# Reading a nanobody interface, edit by edit

The target was a polymerase beta nucleotidyltransferase domain-containing protein from unclassified Candidatus Dependentiae, possibly just one domain of it.

Target sequence: MHCSIKMETKMLKNIDEKTKKKIIDLISVILPEAQIYLFGSRARQDFRQSSDIDIALNTGEMIDFGIMLEIKDVLNATNIPQKIDVVDMNLISKEMRAEIEAEGILWKK

Starting nanobody (VHH) sequence: QVQLVESGGGLVQPGRSLRLSCAASGYTVSSKINAWYRQAPGKQRELVASILRRGITLYADSVKGRFTISRDNGKNTVYLQMNSLKPEDTAVYYCNVNNENYWGQGTQVTVSS

Predicted complex (target, then binder):
């Protein structure tokens, strides 16, 4: 993966800090011990401002489906204009997990 | 503007019960995540219970089976029913919305013989 250094000063932030904090805070009140990764185009520095925000969660085991629905619901009820996609790292394909492990940005341990 | 006012704390003997109330204004309690946190002297504030938008309730392990979070949409109020209280439950209790950095005065709960 090649990231142009001359582009990094204009694209240092893959998401503004206020939005990042809001996402972390909402997920953390539901799953306090979940690891949270940003992945996808924003993690690769290959995004537009309108691009989706792709979030991966890891609790070490499958997250209850009802809990995942609540997380998606509360995140999409915010005033954040981008679509927020959330996946469980313990339910995704081996290919997607490898992508997140290779390219994802850890937001919360 | 969101405002959260906690009440219902007090001094009680171990094994007794208290019900905390959180009167909310500036939002509808069913539209957001409501939570109770507590902070004991010298410790970090910790999440105790939350009630999610659709009504799922979640609890810290230390209070499961003893505490119940609920809400009354008609009164726009969130409750924490605390049964079988222990000295370890002694803390200032705060209600919170969406885990935002907005904290009121809290309400003191002291469990002591």
């Amino acid at each position: 993966m090649h990231c142009s250094i001359k582009m990094e000063t204009k694209m240092l932030k893959n998401i503004d800090e206020k939005t990042k904090k809001k996402i972390i805070d909402l997920i953390s009140v539901i799953l306090p011990e979940a690891q949270i990764y940003l992945f996808g185009s924003r993690a690769r520095q290959d995004f537009r401002q309108s691009s989706d925000i792709d979030i991966a969660l890891n609790t070490g085991e499958m997250i209850d489906f009802g809990i995942m629905l609540e997380i998606k619901d509360v995140l999409n009820a915010t005033n954040i204009p981008q679509k927020i996609d959330v996946v469980d790292m313990n339910l995704i394909s081996k290919e997607m997990r490898a992508e997140i492990e290779a390219e994802g940005i850890l937001w919360k341990k | 503007q969101v405002q959260l006012v906690e009440s219902g704390g007090g001094l009680v003997q171990p094994g007794r019960s208290l019900r905390l109330s959180c009167a909310a204004s500036g939002y509808t309690v069913s539209s957001k995540i409501n939570a109770w946190y507590r902070q004991a002297p010298g410790k970090q504030r910790e999440l105790v219970a939350s009630i999610l938008r659709r009504g799922i309730t979640l609890y810290a392990d230390s209070v499961k089976g003893r505490f119940t979070i609920s809400r009354d949409n008609g009164k726009n109020t969130v409750y924490l029913q605390m049964n079988s209280l222990k000295p370890e439950d002694t803390a200032v209790y705060y209600c919170n919305v969406n885990n935002e950095n907005y904290w009121g005065q809290g309400t003191q709960v002291t469990v002591s013989s």

Residues are numbered sequentially along each chain, without an antibody numbering scheme. Every structure and every verdict on binding here was computed, and none was measured.

The site was largely helical. One stretch of the target presented Asp25, Leu26, Val29 and Ile30, and another Ile67, Glu70, Asp73 and Val74. The binder's CDR1 residue Ile33 lay across both. Its CDR3 and framework Leu47 met the first stretch, while CDR2 reached from target Ile30 to the acidic Glu70 and Asp73. All edits were made in the binder.

## 1. p.Leu52Phe + p.Arg53Gly

This pair of CDR2 edits was predicted to weaken binding greatly relative to the starting design. Binder Leu52 had rested against target Ile30 and Glu70, while binder Arg53 formed a salt bridge with target Asp73 and touched Val74. The mutant could not be placed reliably on the target. One edit added a rigid ring and the other removed a side chain, so either could have been responsible.

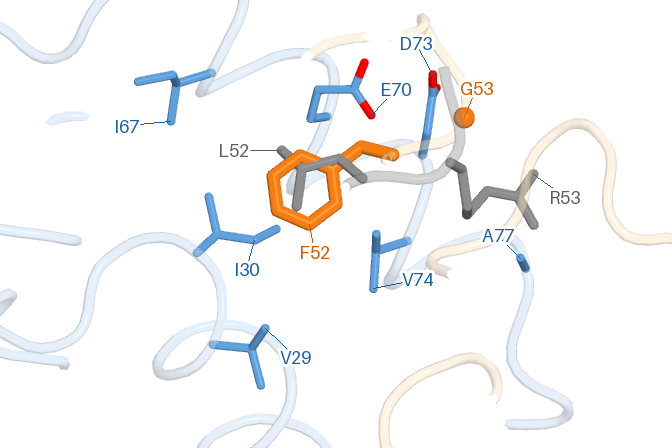
The p.Leu52Phe + p.Arg53Gly edits near target Ile30, Glu70, Asp73 and Val74, with old side chains gray, new ones orange and target residues blue. The close-ups each come from a single predicted structure, whose polar contacts are dashed; the discussion ignores those that don't recur across predictions.

## 2. p.Arg53Gly

On its own, p.Arg53Gly was also expected to hurt badly. No dependable pose emerged, so this edit was enough to account for the previous result. Glycine offers nothing to set against target Asp73 or Val74, and it makes a backbone more flexible. Lost contact, a looser loop or both may have mattered.

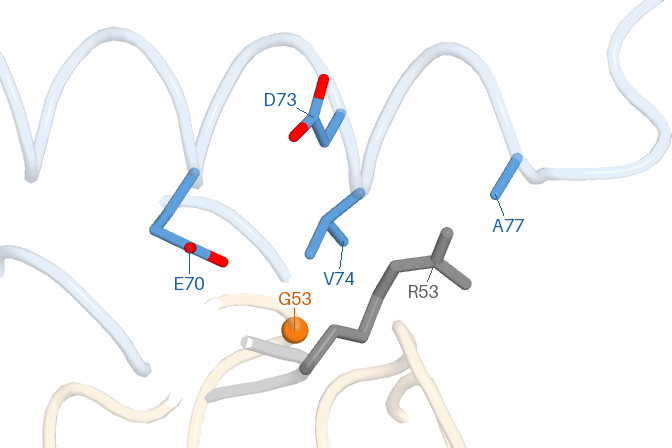
The p.Arg53Gly edit beside target Glu70, Asp73 and Val74.

## 3. p.Asn99His

A large loss of binding was predicted for p.Asn99His. In CDR3, Asn99 had hydrogen-bonded to the backbone of target Asp25 and leaned on Asp25 and Val29. The mutant's position was uncertain. Histidine can form hydrogen bonds too, but its ring may have been too bulky so close to the helix.

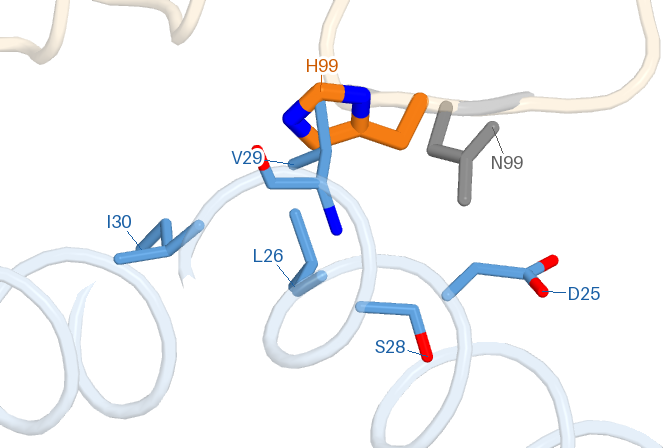
The p.Asn99His edit, overlaid on the earlier pose, near target Asp25, Ser28 and Val29.

## 4. p.Ile33Met + p.Asn98Trp

Together these edits were expected to hurt severely. Binder Ile33 had nestled among target Val29, Ile30 and Val74, and binder Asn98 lay against target Leu26. The mutant had no credible pose. Methionine gives up isoleucine's compact, branched shape, and tryptophan needs far more room than asparagine, but their effects could not be separated.

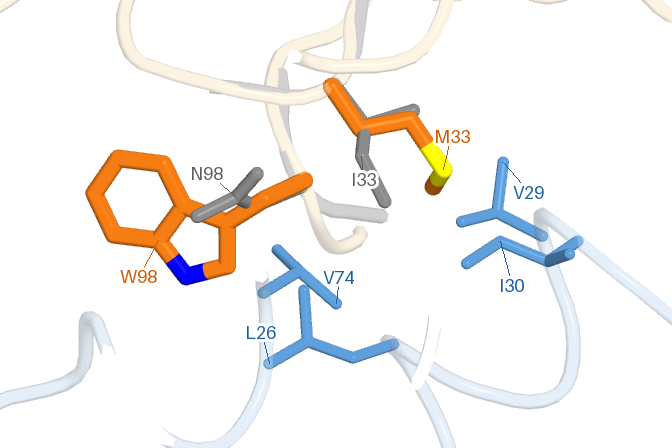
The p.Ile33Met + p.Asn98Trp edits, overlaid on the earlier pose, near target Leu26, Val29, Ile30 and Val74.

## 5. p.Asn99Gly

The p.Asn99Gly edit was predicted to strengthen binding, and this mutant became the best design so far. Gly99 lost the hydrogen bond to target Asp25 and only grazed Asp25 and Val29.

The gains came elsewhere. Binder Leu47 reached target Pro32, binder Ser50 hydrogen-bonded to the backbone of target Val29, and binder Arg54 added a salt bridge with target Glu70. In exchange, binder Arg53 lost its salt bridge to target Asp73, and two packing contacts went: binder Arg54 with target Asp73, and binder Ile56 with target Glu70. Removing one side chain apparently let the nanobody settle differently, which shows why the whole interface needs checking after an edit.

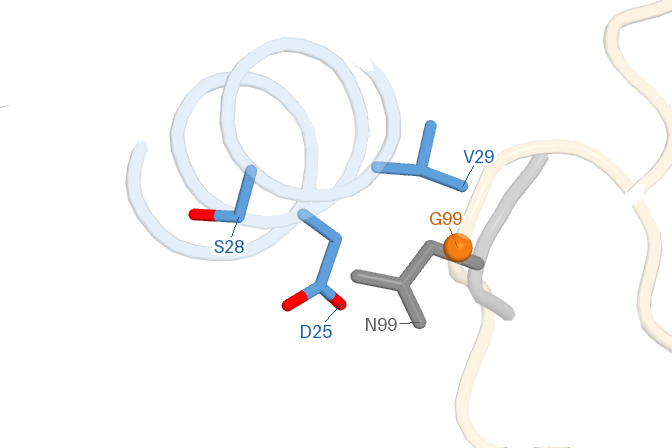
The p.Asn99Gly edit beside target Asp25, Ser28 and Val29.

## 6. p.Arg54Thr + p.Asn98Ile

Added to the Gly99 design, this pair was predicted to weaken binding sharply. Binder Arg54 had formed salt bridges with target Glu70 and Asp73, besides packing against Glu70 and making a backbone hydrogen bond with it. Threonine lacks both the charge and the reach for those bridges, while isoleucine put a branched side chain where Asn98 had met target Leu26. With no trustworthy pose, neither edit could be singled out.

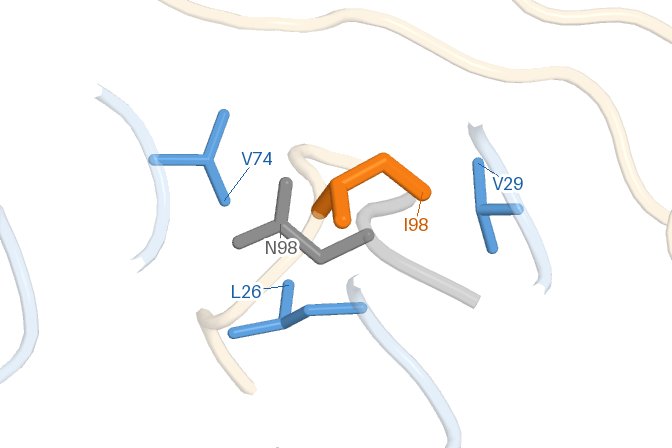
The p.Asn98Ile edit near target Leu26, Val29 and Val74.

## 7. p.Ser50Gln

Binding was expected to suffer heavily from p.Ser50Gln. The small hydroxyl-bearing Ser50 of CDR2 had hydrogen-bonded to the backbone of target Val29, and the mutant found no convincing placement. Glutamine is polar too, but its longer side chain probably overshot a partner that serine reached at close range.

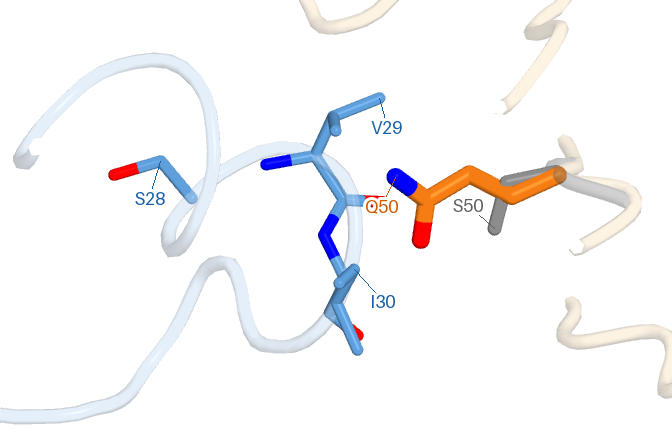
The p.Ser50Gln edit, overlaid on the earlier pose, near target Ser28, Val29 and Ile30.

## 8. p.Gly99Leu

The p.Gly99Leu edit was predicted to weaken binding substantially. Gly99 had hardly met target Asp25 and Val29, which might suggest a gap worth filling, yet leucine left the pose unresolved. Taken with the histidine result, this suggested that the binder needed clearance here.

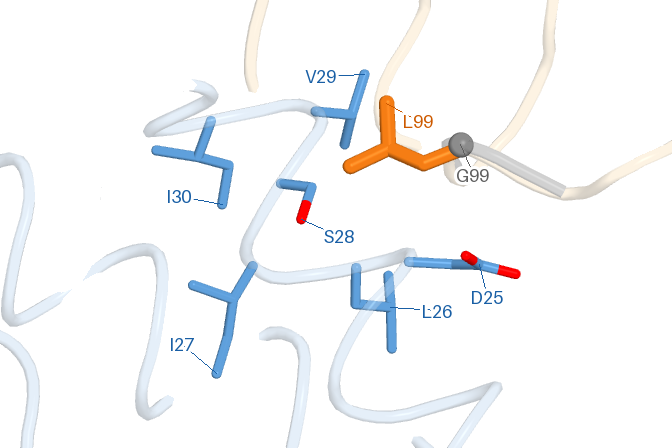
The p.Gly99Leu edit, overlaid on the earlier pose, near target Asp25, Ser28 and Val29.

## 9. p.Leu52Phe + p.Arg53Asp

This combination was expected to hurt a great deal, and no reliable complex was modelled. In the best design so far, binder Leu52 still touched target Ile30 and Glu70, while binder Arg53 made backbone-mediated hydrogen bonds with target Glu70 and Asp73. Aspartate beside those two acids could have been repelled. Phenylalanine might also have crowded the site, but it was not tested alone.

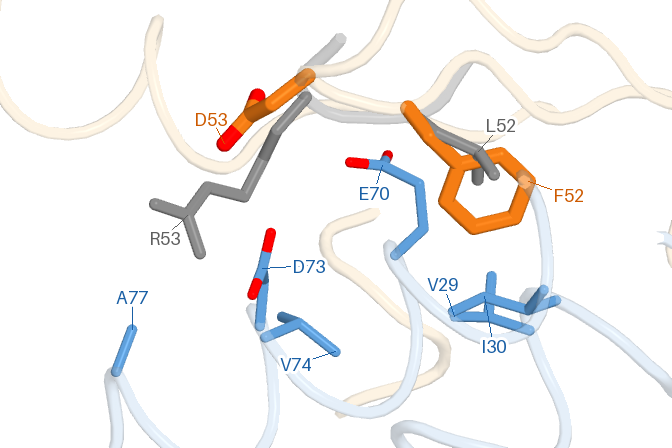
The p.Leu52Phe + p.Arg53Asp edits, overlaid on the earlier pose, near target Ile30, Glu70, Asp73 and Val74.

## 10. p.Arg54Lys + p.Gly99Lys

The two lysines were predicted to weaken binding drastically. The mutant's placement was unreliable. At binder position 54, lysine kept the positive charge but lacked the broad guanidinium group with which arginine could engage both target Glu70 and Asp73. At position 99 it added bulk near target Asp25 and Val29, so this mutant did not show whether Lys54 alone was tolerable.

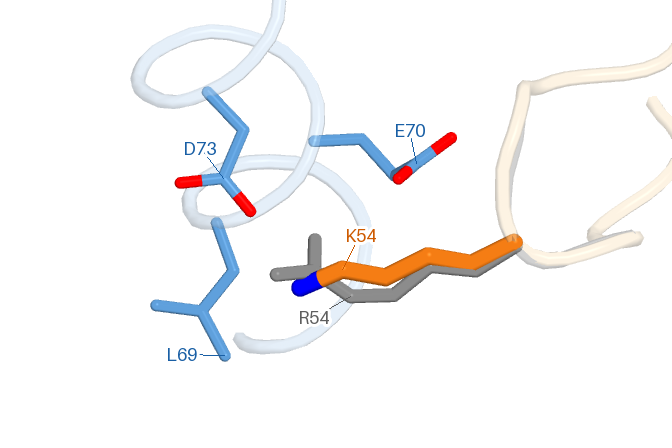
The p.Arg54Lys edit, overlaid on the earlier pose, near target Leu69, Glu70 and Asp73.

## 11. p.Leu58Trp

A steep drop in binding was predicted for p.Leu58Trp. Leu58, in CDR2, had made a hydrophobic contact with target Ile30, and with tryptophan there was no believable pose. The indole ring is also largely nonpolar, so size and shape were the likelier problem.

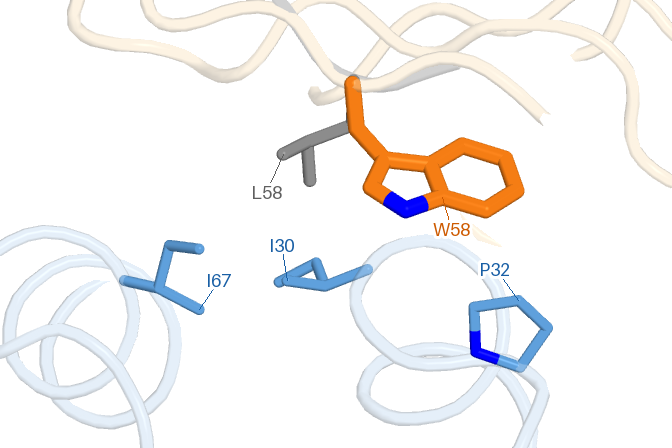
The p.Leu58Trp edit, overlaid on the earlier pose, near target Ile30, Pro32 and Ile67.

## 12. p.Asn98Val

The p.Asn98Val edit was expected to hurt considerably. Valine might seem a natural partner for target Leu26, which Asn98 had touched, but the pose became uncertain. That contact did not explain the loss. Perhaps branching next to the backbone disturbed the shape of CDR3.

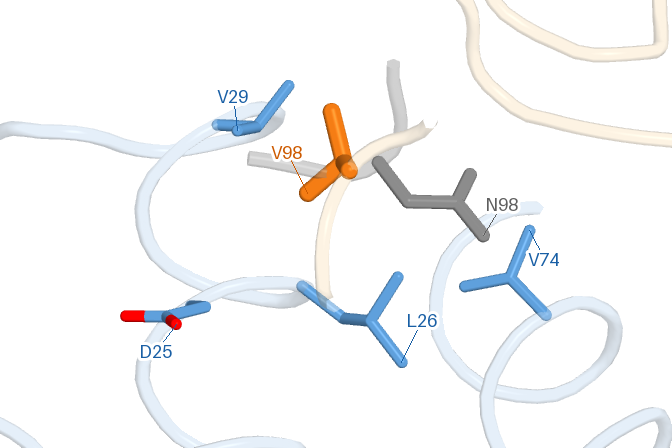
The p.Asn98Val edit near target Asp25, Leu26, Val29 and Val74.

## 13. p.Arg54Thr

By itself, p.Arg54Thr was predicted to weaken binding by a wide margin. The nanobody no longer had a well-defined position. A short, neutral side chain could not replace the salt bridges to target Glu70 and Asp73, which suggested that Arg54 anchored this end of the interface.

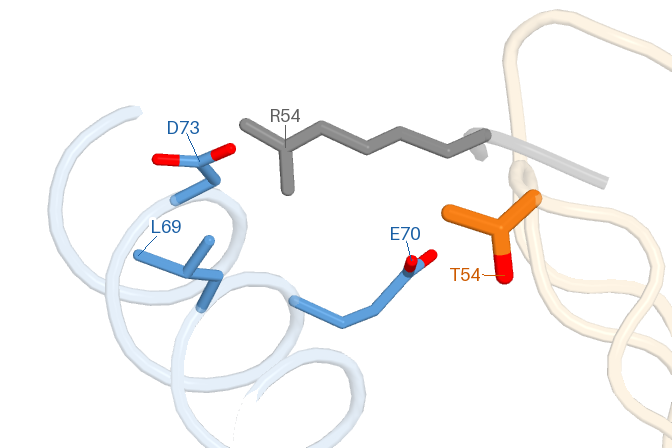
The p.Arg54Thr edit beside target Leu69, Glu70 and Asp73.

## 14. p.Arg53Ile + p.Asn101Asp

This pair was expected to help, and both edits joined Gly99 in the best design so far. Binder Ile53 kept the backbone hydrogen bond with target Glu70, gave up the bond to the backbone of Asp73, and packed against Val74. In CDR3, Asn101 had only brushed target Lys21 and Asp25, whereas Asp101 lay against Lys21 and formed a salt bridge with it.

Both changes made chemical sense, one pairing nonpolar groups and the other opposite charges. Neither was tested alone, so the predicted gain belonged to the pair.

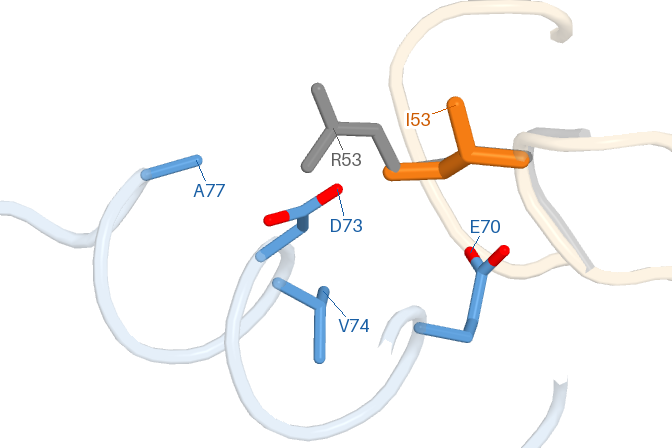
The p.Arg53Ile edit beside target Glu70, Asp73 and Val74.

## 15. p.Ser50Glu + p.Leu58Arg

These edits were predicted to weaken binding greatly, although a pose could still be read. Binder Glu50 lost serine's hydrogen bond and scarcely reached target Val29. Binder Arg58 kept contact with target Ile30 and added hydrogen bonds to the backbone of Val29 and Ile30, while binder Ile53 gained contact with target Asp73.

However, the binder's framework lost its hold: Tyr37 and Leu47 came off target Val29, and Leu47 also left target Pro32. Two charged side chains beside a hydrophobic patch may have cost more than the new bonds repaid.

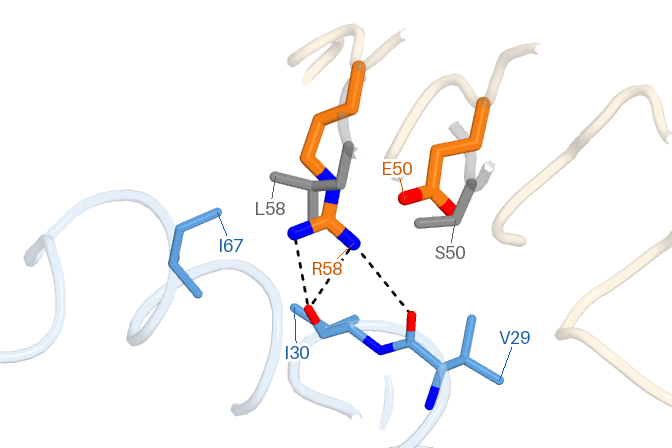
The p.Ser50Glu + p.Leu58Arg edits near target Val29, Ile30 and Ile67.

## 16. p.Asn98Ile

Made alone, p.Asn98Ile was expected to hurt badly. Asn98 had still been resting on target Leu26, and the mutant could not be positioned with confidence. As with valine, a hydrophobic neighbour did not guarantee that a hydrophobic replacement would fit. Asparagine may have supported the loop in a way its contacts did not reveal.

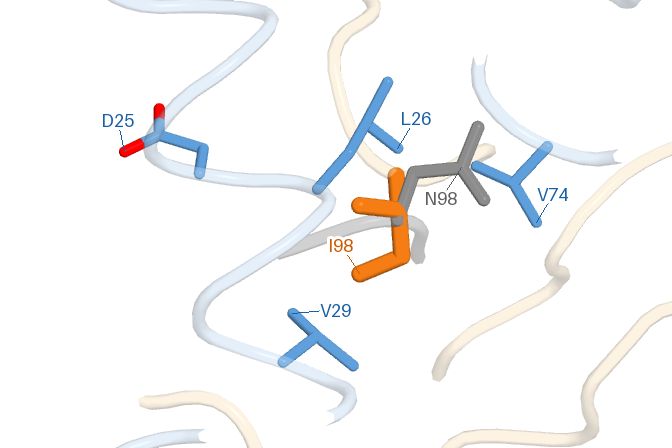
The p.Asn98Ile edit near target Asp25, Leu26, Val29 and Val74.

## The resulting design and its lessons

The best design overall was mutant 14, carrying p.Arg53Ile + p.Asn99Gly + p.Asn101Asp. Its interface was modelled with confidence, and it was predicted to bind far more strongly than the starting design.

Final sequence: QVQLVESGGGLVQPGRSLRLSCAASGYTVSSKINAWYRQAPGKQRELVASILIRGITLYADSVKGRFTISRDNGKNTVYLQMNSLKPEDTAVYYCNVNGEDYWGQGTQVTVSS

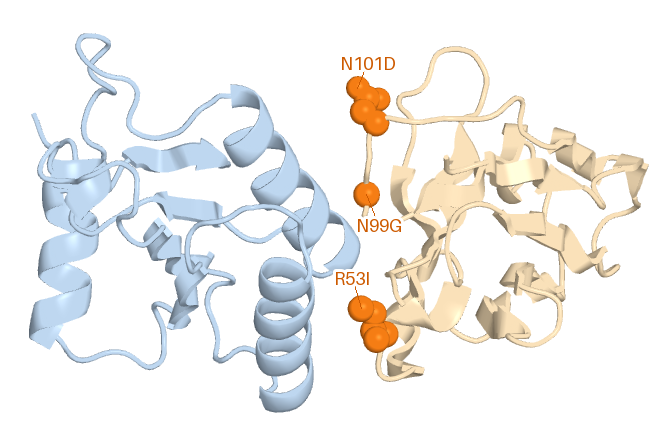
The whole final complex, with the target pale blue, the binder pale orange and side chains that differ from the start as orange spheres.

The predictions favored a close-fitting hydrophobic centre, with binder Ile33, Tyr37, Leu47, Leu52 and Leu58 covering target Val29 and Ile30 between them. At the edges they favored complementary charges, above all binder Arg54 against target Glu70 and Asp73. Binder Asp101 facing target Lys21 and nonpolar Ile53 on target Val74 were favored as a pair.

Small residues mattered too: the predictions preferred binder Ser50 for reaching the backbone of target Val29, Asn98 beside target Leu26, and glycine at position 99. They argued against bulk at binder positions 58 and 99, longer side chains at 50, valine or isoleucine at 98, glycine at 53 and threonine at 54. Edits at 33 and 52 appeared only in combinations, so the tolerance of those positions remained open.